The surface our binder covers is mostly a stretch of β-strands, bordered by the end of a helix and a C-terminal tail. It belongs to a winged helix-turn-helix domain-containing protein from Gammaproteobacteria, and the binder is a nanobody. Every structure and binding effect here is a computed prediction, not a measurement.

Target: MNRKHLSNASANAQRKRLLEALKSLGAVNTLYARDRLNIMAPAPRVKELREQGHLIHTDRISITDQNGFLHRNVARYVLIQLAGEKTEK

Starting nanobody: QVQLQESGGGLVAAGGSLRLSCAASGNTSGLVAMGWYRQAPGKERELVASITNDGSTNYADSVKGRFTISRDNAKNTVYLAMASLKPEDTAVYYCAAYVIRILDAGGVKAKVNNYWGQGTQVTVSS

Numbering runs sequentially along each chain, without an antibody scheme. Residues are the binder's unless marked as the target's. Each step mutates the best design so far and is compared with it.

Is N53->W + S56->R + K109->R better, worse or the same for predicted binding? N53 and S56, in CDR2, graze target H57 and R50 respectively, while K109, in CDR3, packs against target L25.

Result: Better, by prediction, so all three carry forward. R56 packs against target R50 despite their like charges, W53 finds no steady partner, and R109 only brushes target L25. These contacts do not readily explain the gain.

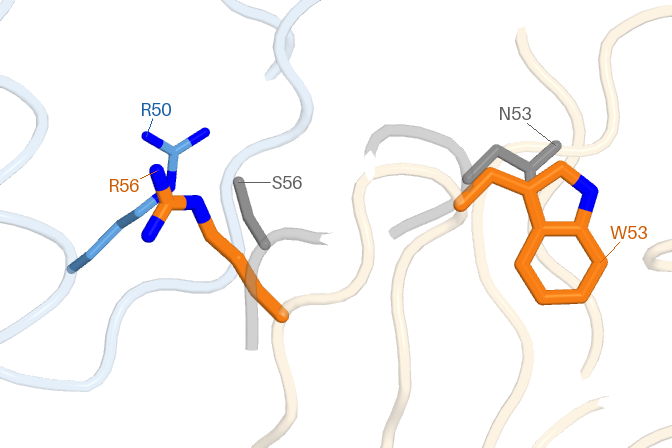
S56->R and N53->W near target R50, with old side chains gray, new ones orange and target residues blue. The close-ups each come from a single predicted structure, whose polar contacts are dashed; some don't hold up in repeat predictions, and the text doesn't count them.

What would you expect from N58->Q + A110->P? N58, in CDR2, hydrogen-bonds to the backbone of target G53, and A110, in CDR3, makes a backbone-to-backbone hydrogen bond with target L25.

Result: Weaker binding is predicted. No reliable pose emerges. Proline lacks an amide hydrogen and restricts the backbone, so it may disrupt that pairing, though glutamine could contribute.

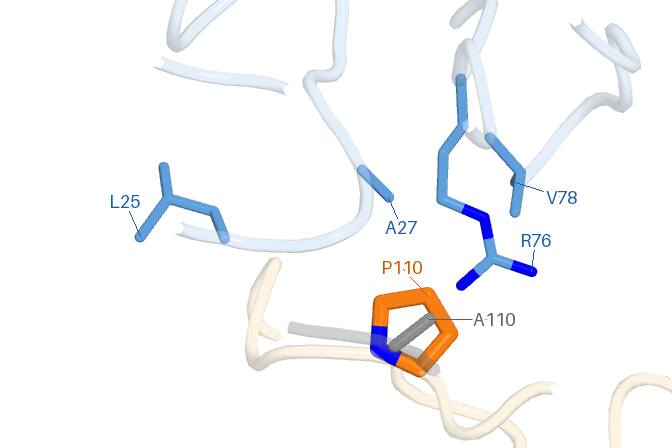
A110->P near target L25, A27, R76 and V78.

Would one anticipate a drop in predicted binding from S50->G + N58->Y + G107->P? S50, in CDR2, skims target L55, N58 bonds to target G53, and the backbone of G107, in CDR3, hydrogen-bonds to target R76.

Result: No, comparable binding is predicted, and the mutations are set aside. Y58 rests on target G53, P107 rests on target Y32, and G50 has no steady contact. New packing may offset the lost hydrogen bonds.

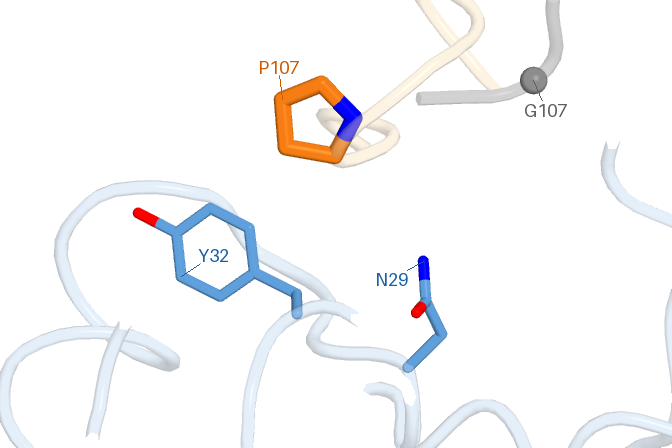
G107->P near target N29 and Y32, with the old binder laid onto the new pose.

Does Y98->N + G106->L cost us anything? Both lie in CDR3, where Y98 packs on target I80 and G106 lightly touches target I61 and I63.

Result: Yes, predicted binding falls, and the pose is uncertain. Asparagine probably covers the isoleucine less well than an aromatic ring does, and leucine may crowd the loop.

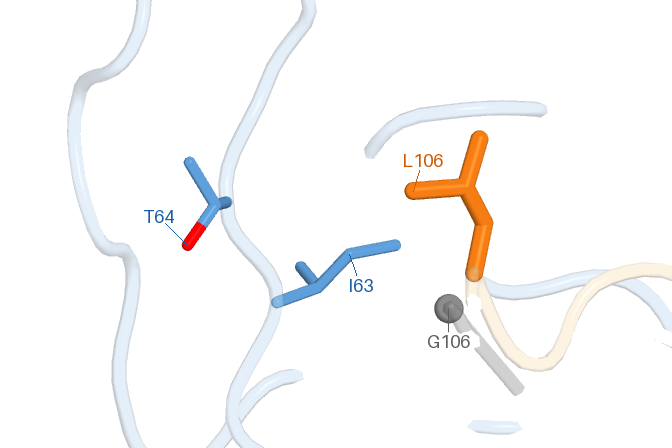
G106->L near target I63 and T64.

How does D54->S + G107->P compare? D54, in CDR2, just reaches target T58, and G107 has its backbone bond to target R76.

Result: It is predicted to bind far more weakly, without a dependable pose. The same proline was tolerated in different company, so suspicion falls on losing the aspartate, although its slight contact offers little explanation.

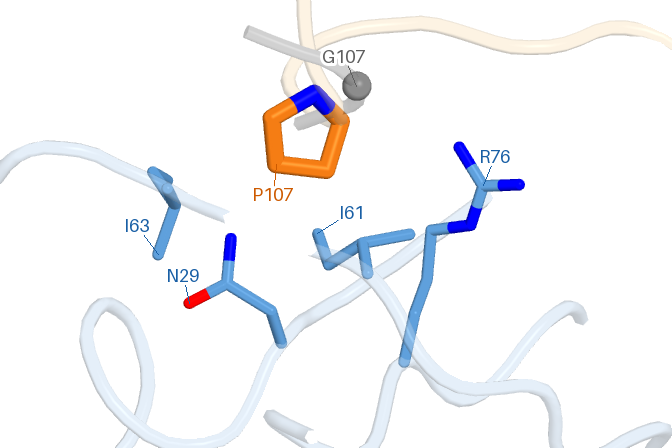
G107->P near target N29, I61, I63 and R76.

Is D54->Y + A110->P better, worse or the same? D54 grazes target T58, and A110 pairs with the backbone of target L25.

Result: Far worse, by prediction, with no trustworthy pose. Both positions have featured in earlier losses, and either removing the charge or stiffening the backbone could be responsible.

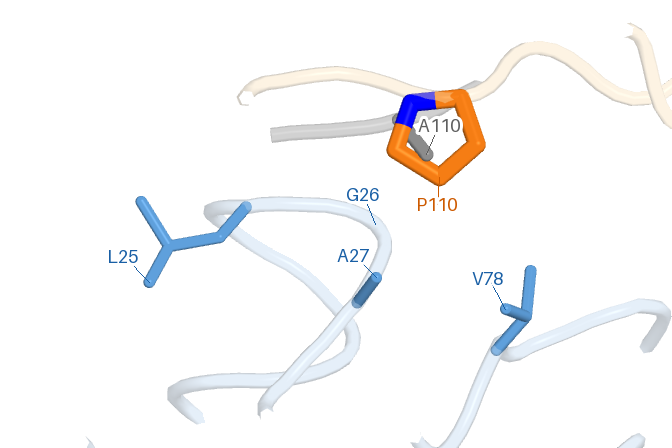
A110->P near target L25, G26, A27 and V78.

What would you expect from A33->F + I100->W + G107->A? A33, in CDR1, brushes target I80. In CDR3, I100 packs against target V78 and G107 bonds to target R76.

Result: Much weaker binding is predicted. The model finds no convincing placement, perhaps because two large rings cannot fit against the target's strands.

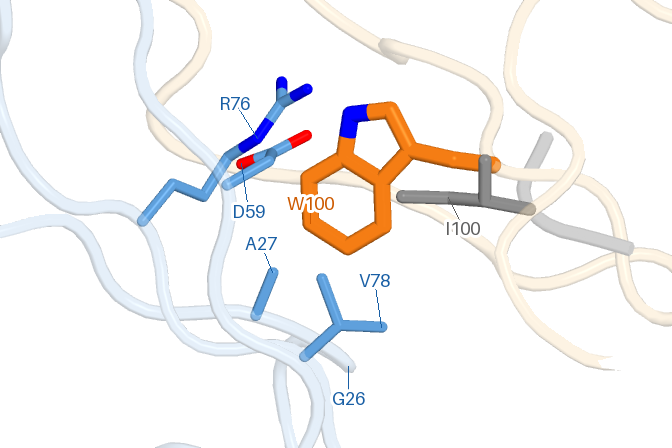
I100->W near target A27, D59, R76 and V78.

Would one anticipate a drop in predicted binding from W53->N + A110->G? W53 has no steady contact, and A110 holds the backbone bond to target L25.

Result: No, much stronger binding is predicted, and we keep both mutations. G110 retains the bond, and the restored N53 grazes target H57. The pose shifts: A33 settles on target I80, and framework Y37 and L47 meet target E88 and Q81, while E44, V112 and W116 lose packing contacts. Glycine's flexibility may permit this reseating, though shedding the tryptophan could also help.

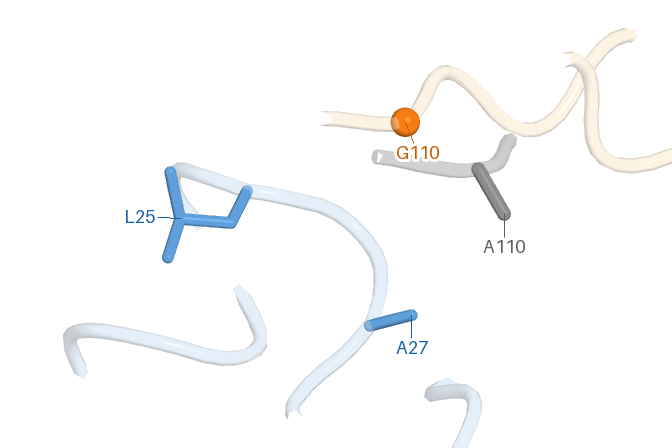
A110->G near target L25 and A27.

Does D54->S + G107->S cost us anything? In the shifted pose, D54 forms a salt bridge with target R50 and hydrogen bonds with target H57 and T58. G107 only skims target N29.

Result: Yes, the predicted loss is large, and no reliable pose remains. Serine is short and neutral, so it probably cannot sustain the aspartate's network.

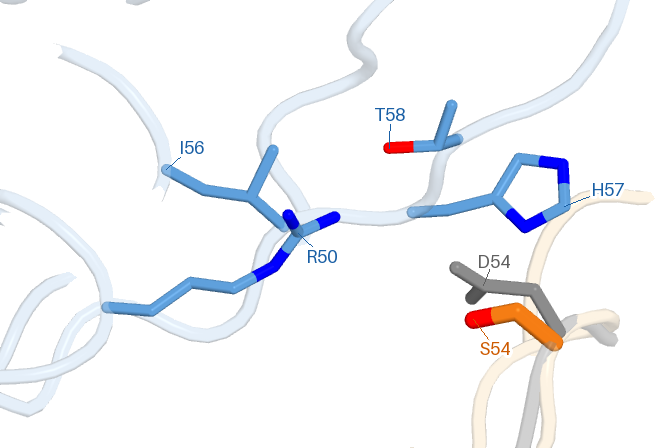
D54->S near target R50, H57 and T58, with the variant laid onto the earlier pose.

How does A33->W + D54->T compare? A33 sits against target I80, and D54 engages target R50, H57 and T58.

Result: It is modelled to bind far more weakly, with its placement unresolved. Threonine cannot form the salt bridge, and tryptophan may overfill a space that suits a methyl group.

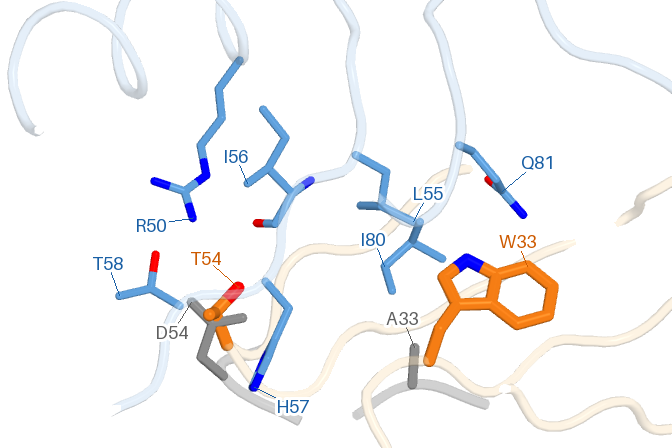
D54->T and A33->W near target R50, H57, T58 and I80, with the variant laid onto the earlier pose.

Is N53->S + R56->T + I100->L better, worse or the same? N53 brushes target H57, R56 lies against target R50, and I100 packs on target V78.

Result: Far worse, by prediction. S53 still brushes target H57 and L100 reaches target R76 and V78, but T56 scarcely meets target R50. L47 also loses its contacts with target Q81 and K86. Shortening residue 56 is a plausible cause, though it is not tested alone.

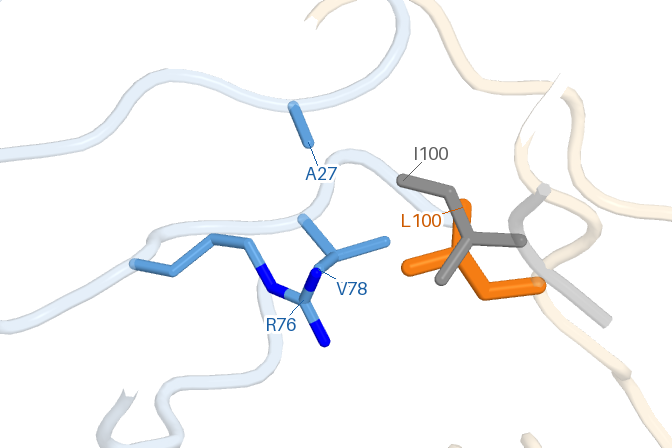
I100->L near target A27, R76 and V78.

What would you expect from S50->L + Y98->G? Both old residues hydrogen-bond to target Q81, and Y98 also covers target I80.

Result: Far weaker binding is predicted. L50 packs against target L55 and L82, while G98 hardly touches the target. The added hydrophobic contact apparently cannot replace two hydrogen bonds and a ring.

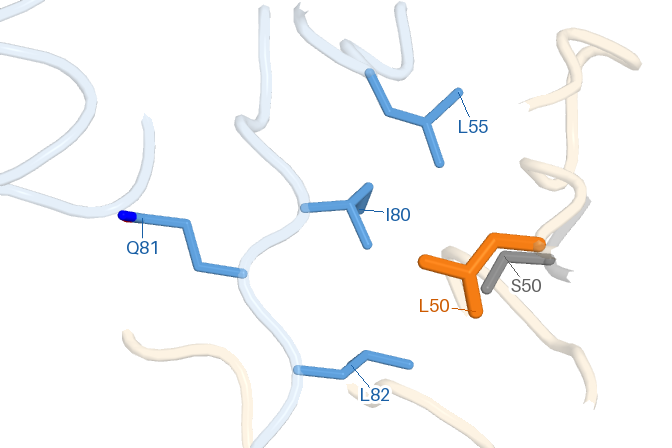
S50->L near target L55, I80, Q81 and L82.

Would one anticipate a drop in predicted binding from N58->M + V112->T? N58 now packs on target L55 and hydrogen-bonds to target Q81. V112, in CDR3, skims target G26, V78 and L79.

Result: Yes, much weaker binding is predicted. M58 packs on target L55 and H57 without the hydrogen bond, and T112 grazes target L25 and G26. The pose shifts, costing CDR1 its packing at V32 and A33. A polar link from position 58 may help hold the binder in place.

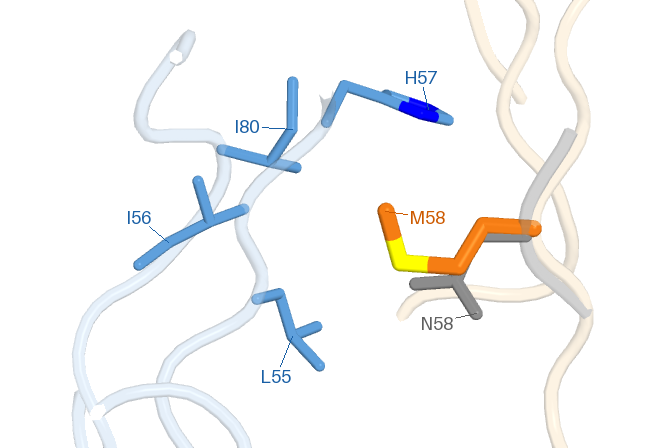
N58->M near target L55, H57 and I80, with the old binder laid onto the new pose.

Does V32->I + Y98->E cost us anything? V32, in CDR1, rests on target H57, and Y98 engages target I80 and Q81.

Result: Yes, predicted binding drops sharply, leaving no credible pose. Glutamate would put a charge against a hydrophobic side chain, and the larger isoleucine may add crowding.

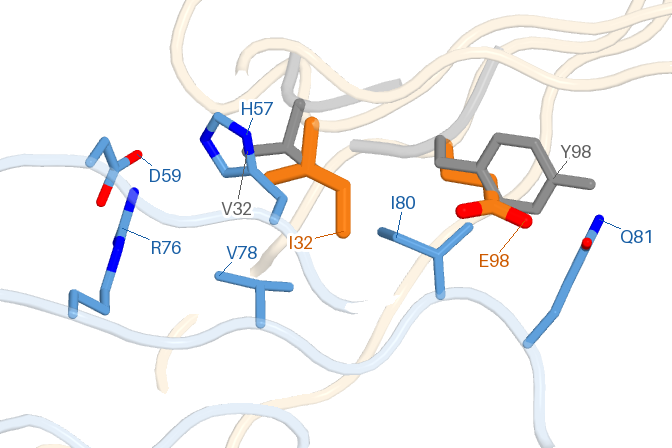
V32->I and Y98->E near target H57, I80 and Q81, with the variant laid onto the earlier pose.

How does N58->H + R109->K compare? N58 contacts target L55 and Q81, while R109 brushes target L25.

Result: It is predicted to bind much more weakly. K109 packs on target L25 and Y32, but H58 keeps only target L55. Again the pose moves and CDR1 loses packing, possibly because the hydrogen bond from position 58 is gone.

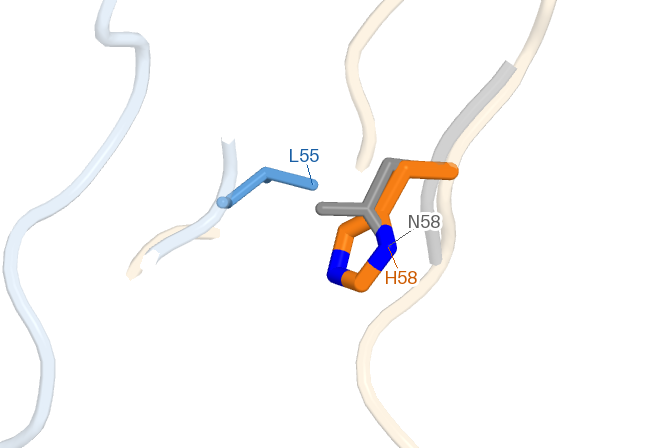
N58->H near target L55, with the old binder laid onto the new pose.

Is N58->K + I100->L better, worse or the same? N58 packs on target L55 and bonds to target Q81, and I100 lies against target V78.

Result: Better, by prediction, and both carry forward. K58 keeps target L55 and hydrogen-bonds to the backbone of target L82, while L100 spreads across target A27, R76 and V78. Lysine's long chain and polar tip seem to serve both of asparagine's roles. The leucine also appeared in a losing variant, so its share is uncertain.

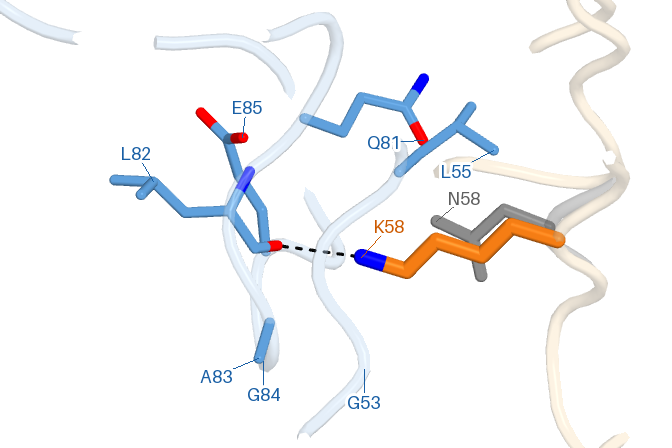
N58->K near target L55, Q81 and L82.

What would you expect from S50->W + Y98->D? Both old residues hydrogen-bond to target Q81, with Y98 also packing on target I80.

Result: Much weaker binding is predicted. W50 and D98 both touch target I80, but neither bonds to target Q81. Losing those bonds and placing a charge beside the isoleucine probably both hurt.

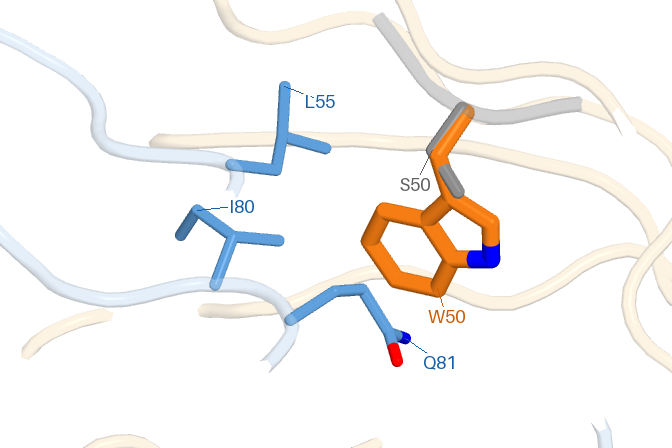
S50->W near target L55, I80 and Q81.

The best design overall therefore carries S56->R + N58->K + I100->L + K109->R + A110->G. It is predicted to bind far better than the start, with a confidently modelled interface.

Final nanobody: QVQLQESGGGLVAAGGSLRLSCAASGNTSGLVAMGWYRQAPGKERELVASITNDGRTKYADSVKGRFTISRDNAKNTVYLAMASLKPEDTAVYYCAAYVLRILDAGGVRGKVNNYWGQGTQVTVSS

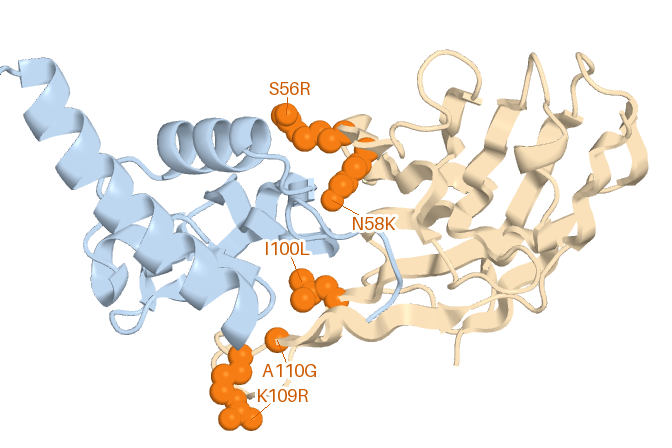
The final complex, with the target pale blue, the binder pale orange and side chains that differ from the start as orange spheres.

So what does this target want? Mutations always came in groups, so each preference is an inference. The predictions favor aspartate at 54, facing target R50, H57 and T58, with arginine nearby at 56. They favor tyrosine at 98 to cover target I80 and join S50 and Y37 in hydrogen-bonding to target Q81. Position 58 does best with a side chain that both packs on target L55 and makes a hydrogen bond, as lysine does.

Modest nonpolar side chains suit 32, 33 and 100, over target H57, I80 and V78, and glycine suits 110, paired with the backbone of target L25. Framework R45 and L47 hold the target's tail at E88 and K86. The predictions argue against proline at 110, bulky rings at 33, 50 or 100, small or acidic residues at 98, and giving up the charge at 54.